# Substitutions in a minibinder against arsenate reductase

A cysteine in a loop, with lysine and arginine side chains nearby, marks this site on arsenate reductase from a Myxococcales bacterium. The binder is a helical miniprotein of 66 residues.

Target sequence: MTAPIRFIWKKSCDTCRRYKKQLDAWGVEYISREINADPLEASEIDALIGSRPVKPFLNTRNVVYRDRKLSANPPSKADAVALIAEANNLLKRPILIVDGDYVIGNDLPTAQDLLAK

Starting binder: QELERLAREFAAMLDEQDRRDIEYLLDEAEAEGATRAELEEYMGEYFSPDEIAVLYVIREWWRQLQ

Modelled complex:
Amino acid sequence: MTAPIRFIWKKSCDTCRRYKKQLDAWGVEYISREINADPLEASEIDALIGSRPVKPFLNTRNVVYRDRKLSANPPSKADAVALIAEANNLLKRPILIVDGDYVIGNDLPTAQDLLAK
Amino acid sequence: QELERLAREFAAMLDEQDRRDIEYLLDEAEAEGATRAELEEYMGEYFSPDEIAVLYVIREWWRQLQ
């Protein structure tokens, strides 16, 4: 009994669309969370990050990241959760979760290796 | 014509946050005189080159809807 594979993505993001197309071509069954239609709430983001480092979850190309100077002023988890809940585009995407292993961002080779197991 | 069709398809995918982010980045790029290649370098992780090419058309449409 394994946990279902989860895929968090944004339809307006080309990288996410290409990633999803590849998952579908591989025949992967997963639970999809499309965040344009169903934005992540603070409690969900808190649980998603868990005890993991915050930095890999941050989209360094997002305007909030730059305006808040998050490179020089790394946020606490609580601050990161609040910022991402306010602006989901600050979350790095896509995210694939396979049995507690996270592939954050456009890393299809890592995803393929995980899915082969 | 093909560019307008692409612009309509792409614009239909964007949410309100995407619009604000795009407008902010395009306004900043114009102020700094950024080239198309610089925009593609910055935005290319998330938007295709074709989508980046139509961003100014889409921003003009948003301004006309006010």

All structures and binding changes here are computed, and none has been checked by measurement. Each variant carries substitutions in the binder and is compared with the incumbent, the best design so far.

## Ala34 to Thr and Phe47 to Tyr

Do these substitutions give stronger binding, weaker binding or no change?

Prediction: stronger binding. Loop position 34 makes no lasting target contact with either side chain. Loop residue Tyr47 adds a hydroxyl but, like Phe, only grazes target Ser12 and Asp14. The contacts do not explain the gain. Both substitutions carry forward into the new incumbent.

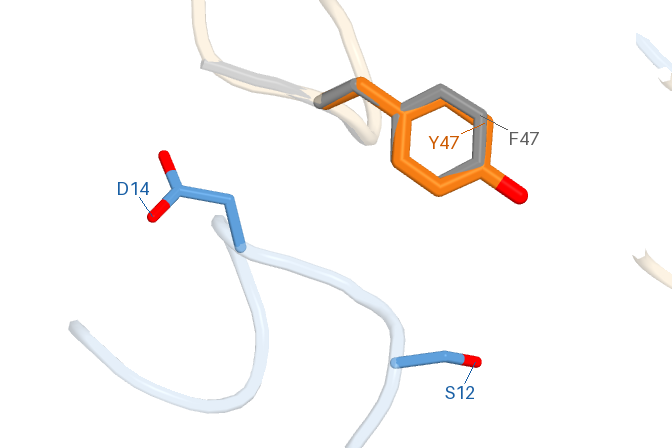
Phe47 to Tyr near target Ser12 and Asp14, with the old side chain gray, the new one orange and target residues blue. Only one of the repeated predictions is pictured each time, with dashes for its possible hydrogen bonds; the text follows the consensus of the predictions, so the two can differ.

## Glu45 to Gln and Glu51 to Pro

Is this variant a stronger binder than the incumbent, or a weaker one?

Prediction: much weaker, with no reliable pose. In the incumbent, loop residue Glu45 hydrogen-bonds through its backbone to target Thr15, and Glu51 in helix 4 forms a salt bridge with target Arg17. The variant removes both negative charges, and proline may also distort the helix.

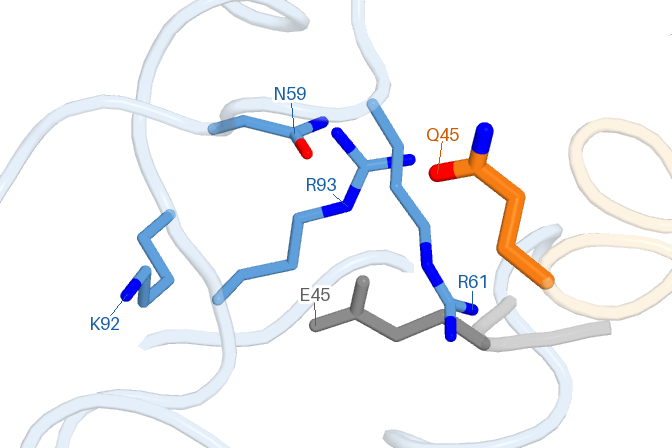
Glu45 to Gln near target Asn59, Arg61, Lys92 and Arg93.

## Leu14 to Val and Glu45 to Lys

After these substitutions, how does binding compare with the incumbent's?

Prediction: it is far worse, and the placement is uncertain. Loop residue Leu14 only brushes target Ser12. Lys45 reverses a charge near target Arg61 and Lys92, so repulsion is plausible, although Val14 could also disturb its own loop.

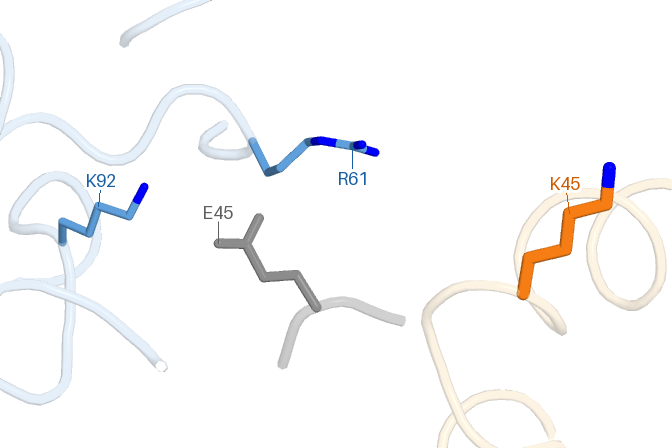
Glu45 to Lys, overlaid on the incumbent's pose, with target Arg61 and Lys92.

## Met13 to Gln and Ser48 to Asn

Where does this pair belong: stronger, weaker or unchanged?

Prediction: weaker. Met13 in helix 1 rests against target Ser12 and Arg17. Polar Gln keeps the Ser12 contact and the backbone hydrogen bond to target Asn36, but loses Arg17. In the loop, Asn48 adds a hydrogen bond to target Asp14, which Ser already touched. The lost packing may outweigh the new bond.

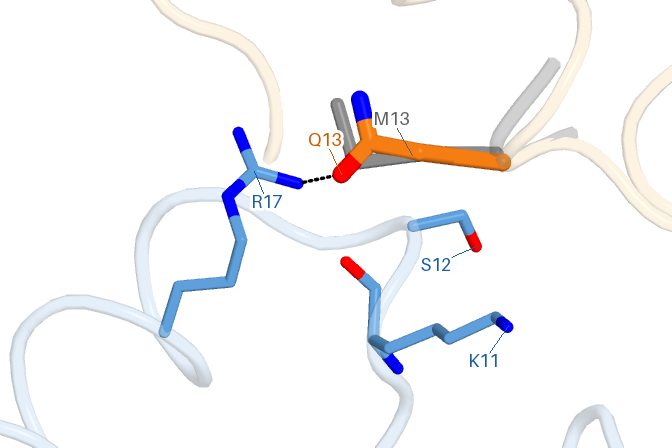
Met13 to Gln near target Lys11, Ser12 and Arg17.

## Tyr24 to Arg and Glu28 to Ser

Which describes this variant better, stronger or weaker?

Prediction: neither; it binds about equally. In helix 2, Arg24 keeps Tyr's packing on target Val63 and replaces its hydrogen bond to target Asp67 with a salt bridge. Short Ser28 gives up Glu's salt bridge to target Arg66, while binder Asp21 gains contact with target Val63. Gains and losses may cancel, and the incumbent stays.

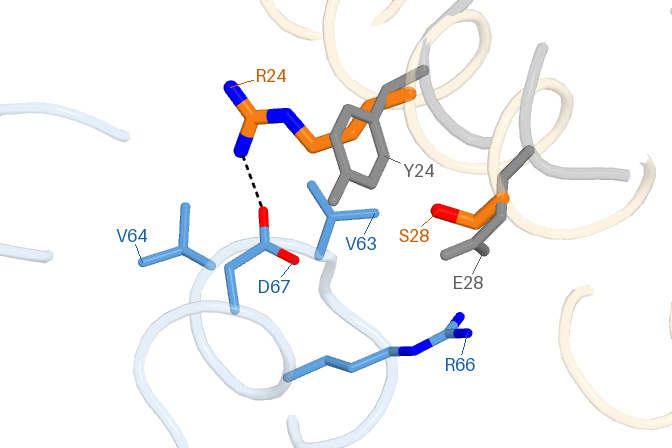
Tyr24 to Arg and Glu28 to Ser near target Val63, Arg66 and Asp67.

## Asp15 to Tyr and Glu51 to His

How does the binder fare against the incumbent after these changes?

Prediction: far worse, without a dependable pose. Loop residue Asp15 pairs with target Lys10 and lies against target Asn36, while Glu51 pairs with target Arg17. Neither ring supplies a negative charge, so the loss of these salt bridges is a likely cause.

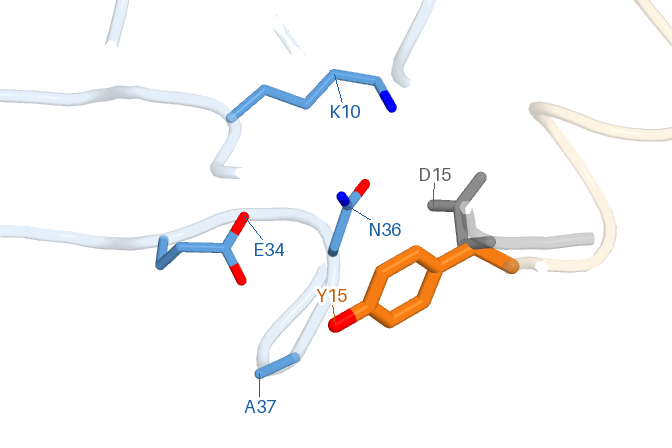
Asp15 to Tyr near target Lys10, Glu34, Asn36 and Ala37.

## Asp15 to Glu and Glu45 to Lys

Would you class this variant as stronger, weaker or unchanged?

Prediction: much weaker, with no convincing placement. Glu15 keeps its charge, but its extra carbon may misalign the salt bridge to target Lys10. Lys45 again brings positive charge to a basic patch of the target. Either could be responsible.

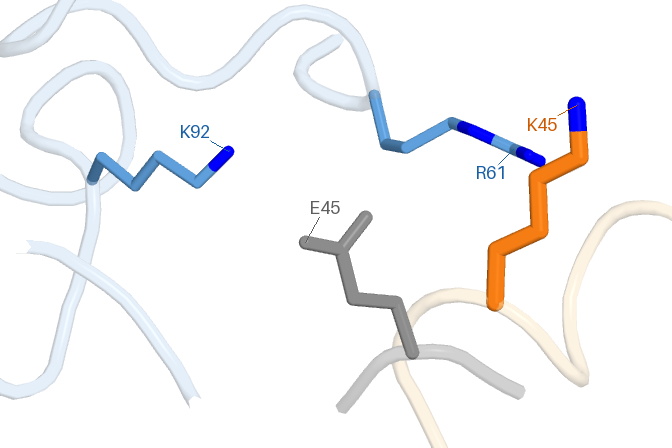
Glu45 to Lys, laid onto the incumbent's pose, beside target Arg61 and Lys92.

## Phe10 to Ser and Leu25 to Trp

Is the resulting binder stronger or weaker than the incumbent?

Prediction: much weaker. Ser10 in helix 1 loses Phe's glancing contact with target Ser12. In helix 2, Leu25 sits against target Val63, whereas Trp25 lies against target Arg61 and hydrogen-bonds to its backbone. Binder Asp21 gains a bond to the target's Val63 backbone, but binder Tyr24 and Tyr42 lose theirs to target Asp67 and Arg61. The large ring may displace its neighbours, and Ser10 may loosen the binder's fold.

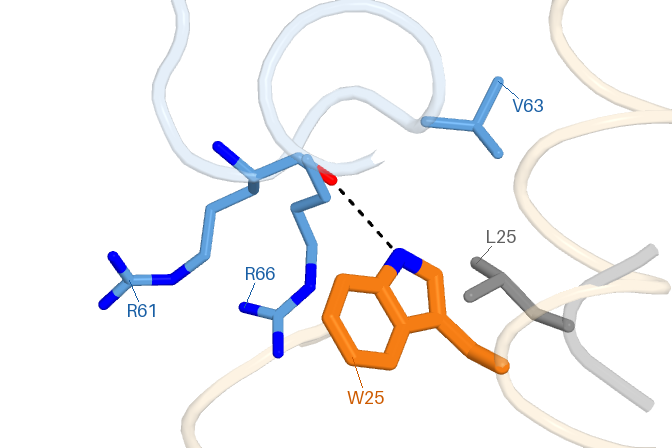
Leu25 to Trp near target Arg61, Val63 and Arg66.

## Phe10 to Val and Met13 to Val

Following these substitutions in helix 1, how does binding compare?

Prediction: it is worse. Val10 has no lasting target contact. Val13 keeps the backbone bond to target Asn36 and touches target Lys11 and Ser12, but not Arg17. Binder Asp21 gains contact with target Val63, and binder Glu45 pairs with target Lys92, yet these do not compensate. As with Gln13, lost packing on target Arg17 may matter, though Val10 could contribute.

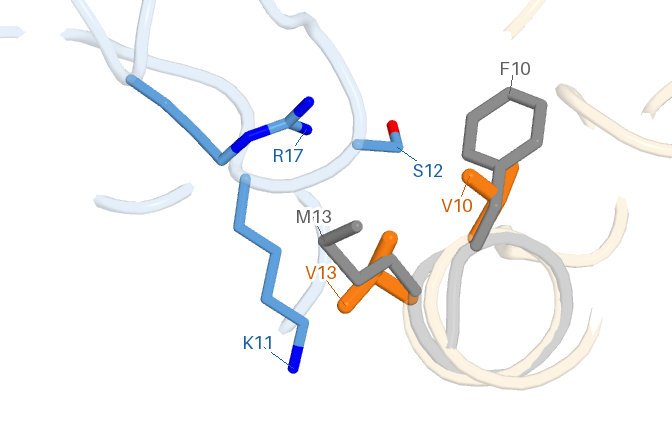
Met13 to Val and Phe10 to Val near target Lys11, Ser12 and Arg17.

## Leu14 to Arg and Asp15 to Glu

Do these loop changes strengthen binding, weaken it or leave it alone?

Prediction: they weaken it greatly, leaving the pose uncertain. Arg14 puts a positive charge where Leu grazed target Ser12, and Glu15 lengthens the partner of target Lys10. Both variants containing Glu15 fare badly, suggesting that length matters, but each has a second suspect.

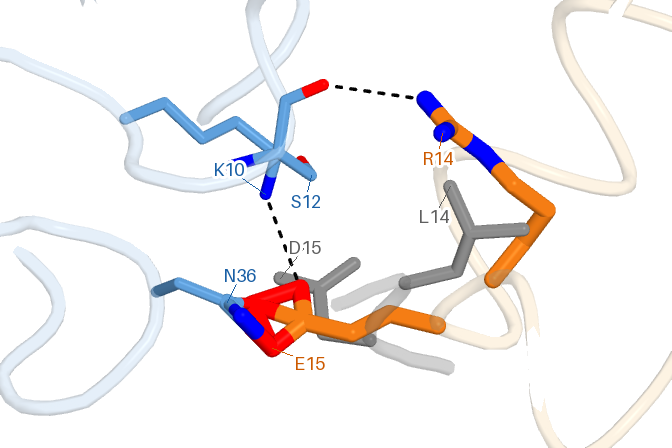
Asp15 to Glu and Leu14 to Arg near target Lys10, Ser12 and Asn36.

## Tyr24 to Asn and Tyr46 to Lys

Which fits this variant, a stronger binder or a weaker one?

Prediction: a much weaker one, with no trustworthy pose. Loop residue Tyr46 nestles against target Cys13, Asn59 and Arg93, hydrogen-bonds to Asn59, and bonds backbone to backbone with target Asp14. Lysine lacks the ring and would bring its charge close to target Arg93. Asn24 may also be too short to span target Val63 and Asp67.

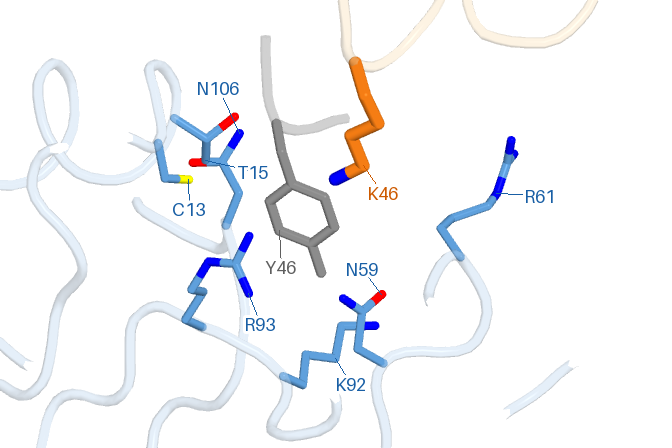
Tyr46 to Lys, overlaid on the incumbent's pose, among target residues including Cys13, Asn59, Arg61 and Arg93.

## Glu28 to Asp and Tyr47 to Arg

How does this binder measure up to the incumbent?

Prediction: it binds far worse. Asp28 preserves the salt bridge to target Arg66. Arg47 replaces a lightly touching ring with a positive charge near target Arg17. Next door, binder Tyr46 loses its hydrogen bond to target Asn59 and its packing on target Arg93. Repulsion may be shifting the loop.

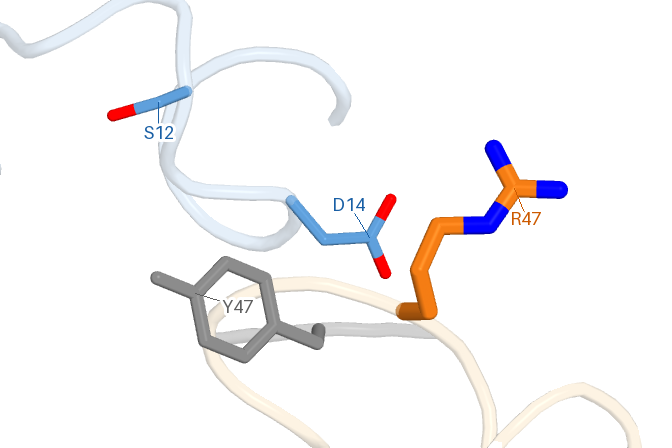
Tyr47 to Arg near target Ser12 and Asp14.

## Glu45 to Leu and Glu51 to Asp

Stronger, weaker or no change: where does this variant fall?

Prediction: much weaker. Leu45 keeps the backbone bond to target Thr15 and leans on target Arg61, but has no charge. Asp51 loses the salt bridge to target Arg17, probably because it is too short, and moving away from the like charge of target Asp14 does not make up for it. Binder Tyr46 also loses contact with target Cys13.

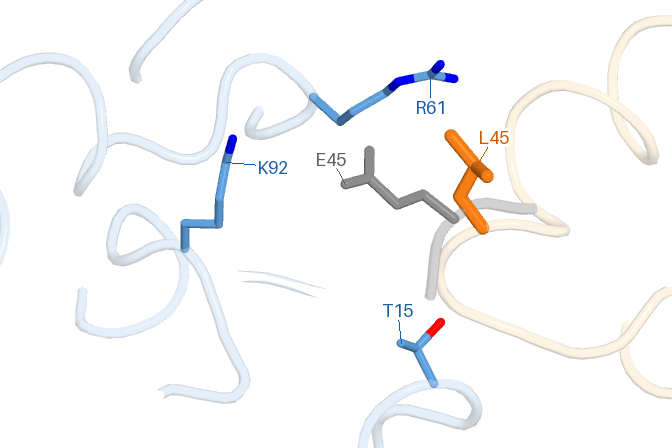
Glu45 to Leu near target Thr15, Arg61 and Lys92.

## Gln17 to Glu and Tyr42 to Phe

Does this pair make a stronger binder or a weaker one?

Prediction: a stronger one. In helix 2, Glu17 keeps Gln's packing on target Ala87 and Asn89 and its hydrogen bonds to the backbone of target Asn88 and Asn89. It adds packing on Asn88 but drops the side-chain bond to Asn89. A carboxylate may suit these backbone NH groups at the start of a target helix.

In helix 3, Phe42 loses Tyr's hydrogen bond to the target's Arg61 backbone and now packs against target Asn62 as well as Arg61. Binder Asp21 loses its bond to target Asn62. Neither substitution can be credited alone, and both join the new incumbent.

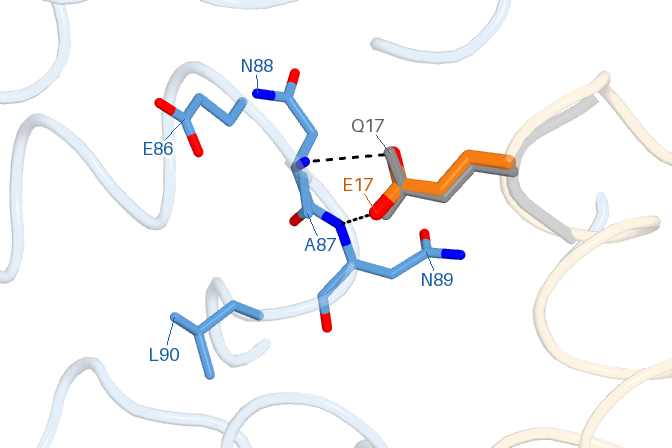
Gln17 to Glu near target Ala87, Asn88, Asn89 and Leu90.

## Asp18 to Tyr and Glu41 to Asp

With these changes, how does binding compare with the new incumbent's?

Prediction: it is far worse, and no pose is reliable. Asp18 in helix 2 pairs with target Lys10 and hydrogen-bonds to target Ser12 and Asn89, a network that bulky, neutral Tyr is unlikely to reproduce. Shortening Glu41 in helix 3 may also strain its salt bridge to target Arg61.

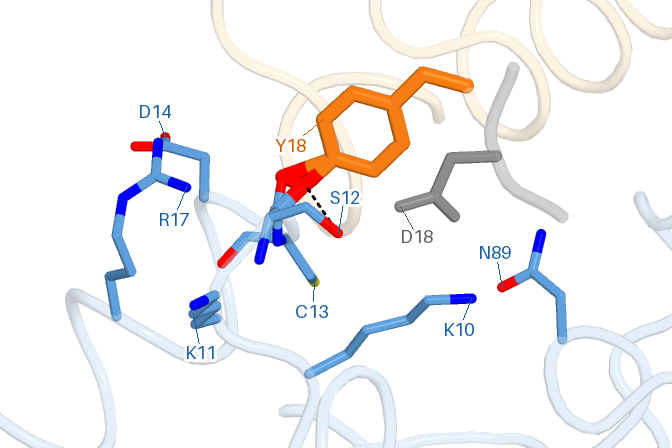
Asp18 to Tyr near target Lys10, Ser12, Cys13 and Asn89.

## Glu45 to Asp and Leu55 to Met

Is binding stronger, weaker or unchanged?

Prediction: about unchanged. Asp45 keeps the backbone bond to target Thr15, and position 55 in helix 4 makes no lasting target contact either way. Other contacts shift around target Arg61, Asn62, Val63 and Arg66, with both gains and losses. Retaining the negative charge may be why this replacement at 45 is tolerated. The incumbent stays.

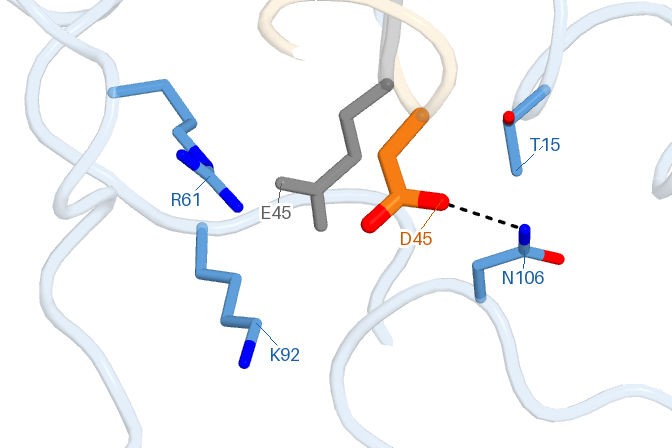
Glu45 to Asp near target Thr15, Arg61, Lys92 and Asn106.

## Glu17 to Arg and Ser48 to Lys

Is this variant better described as stronger or weaker?

Prediction: much weaker. Arg17 of the binder touches target Pro39 and Asn88 but loses Glu's bonds to the target backbone, as expected of a side chain that donates hydrogen bonds rather than accepting them. Lys48 still touches target Asp14 but approaches the like charge of target Arg17. Binder Asp15 and Asp18 gain bonds to target Asn36, while binder Met13 loses its own. Both new charges may be unfavorable.

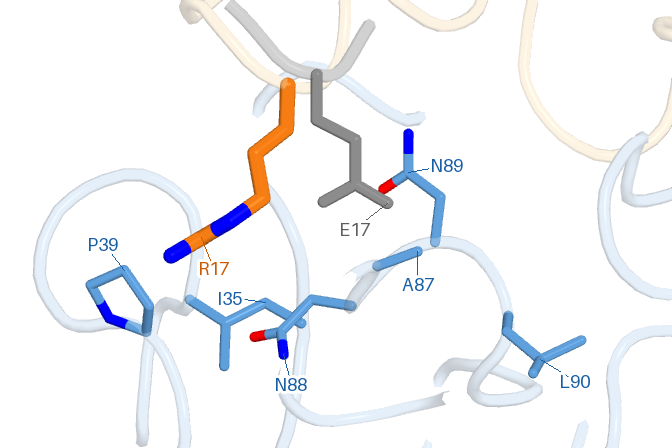
Glu17 to Arg near target Pro39, Ala87, Asn88 and Asn89.

## What this target wants from a binder

The best design combines Ala34 to Thr, Phe47 to Tyr, Gln17 to Glu and Tyr42 to Phe. It is predicted to bind better than the start, with a confidently modelled interface.

Final binder: QELERLAREFAAMLDEEDRRDIEYLLDEAEAEGTTRAELEEFMGEYYSPDEIAVLYVIREWWRQLQ

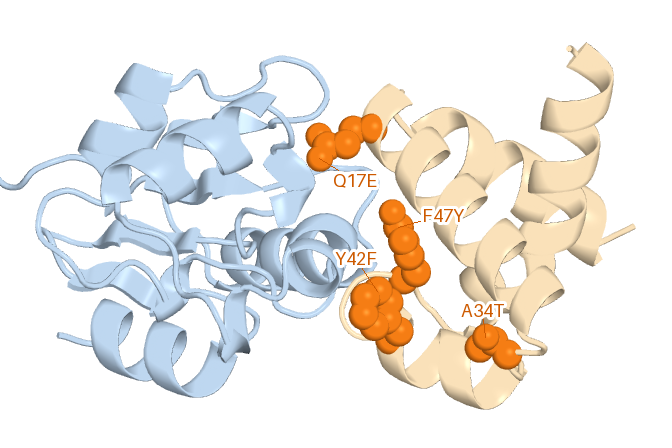
The whole final complex, with the target pale blue, the binder pale orange and side chains that differ from the start as orange spheres.

Because substitutions come in pairs, preferences at single positions are inferences. The predictions favor acids of the right reach: binder Asp15 and Asp18 for target Lys10, Glu41 for target Arg61, and Glu51 for target Arg17. Binder position 45 accepts Glu or Asp, and position 17 suits a hydrogen-bond acceptor such as Glu, facing the backbone of target Asn88 and Asn89.

For packing, they favor binder Tyr46 against target Cys13, Asn59 and Arg93, Met13 against target Ser12 and Arg17, Phe42 against target Arg61, and Leu25 against target Val63. The edge facing target Arg66 and Asp67 seems more forgiving, since binder Arg24 with Ser28 roughly matches Tyr24 with Glu28.

The predictions argue against positive charge at binder positions 14, 17 and 45 through 48, bulky rings at 15, 18 and 25, a smaller side chain at 10, and shortening or neutralizing Glu51.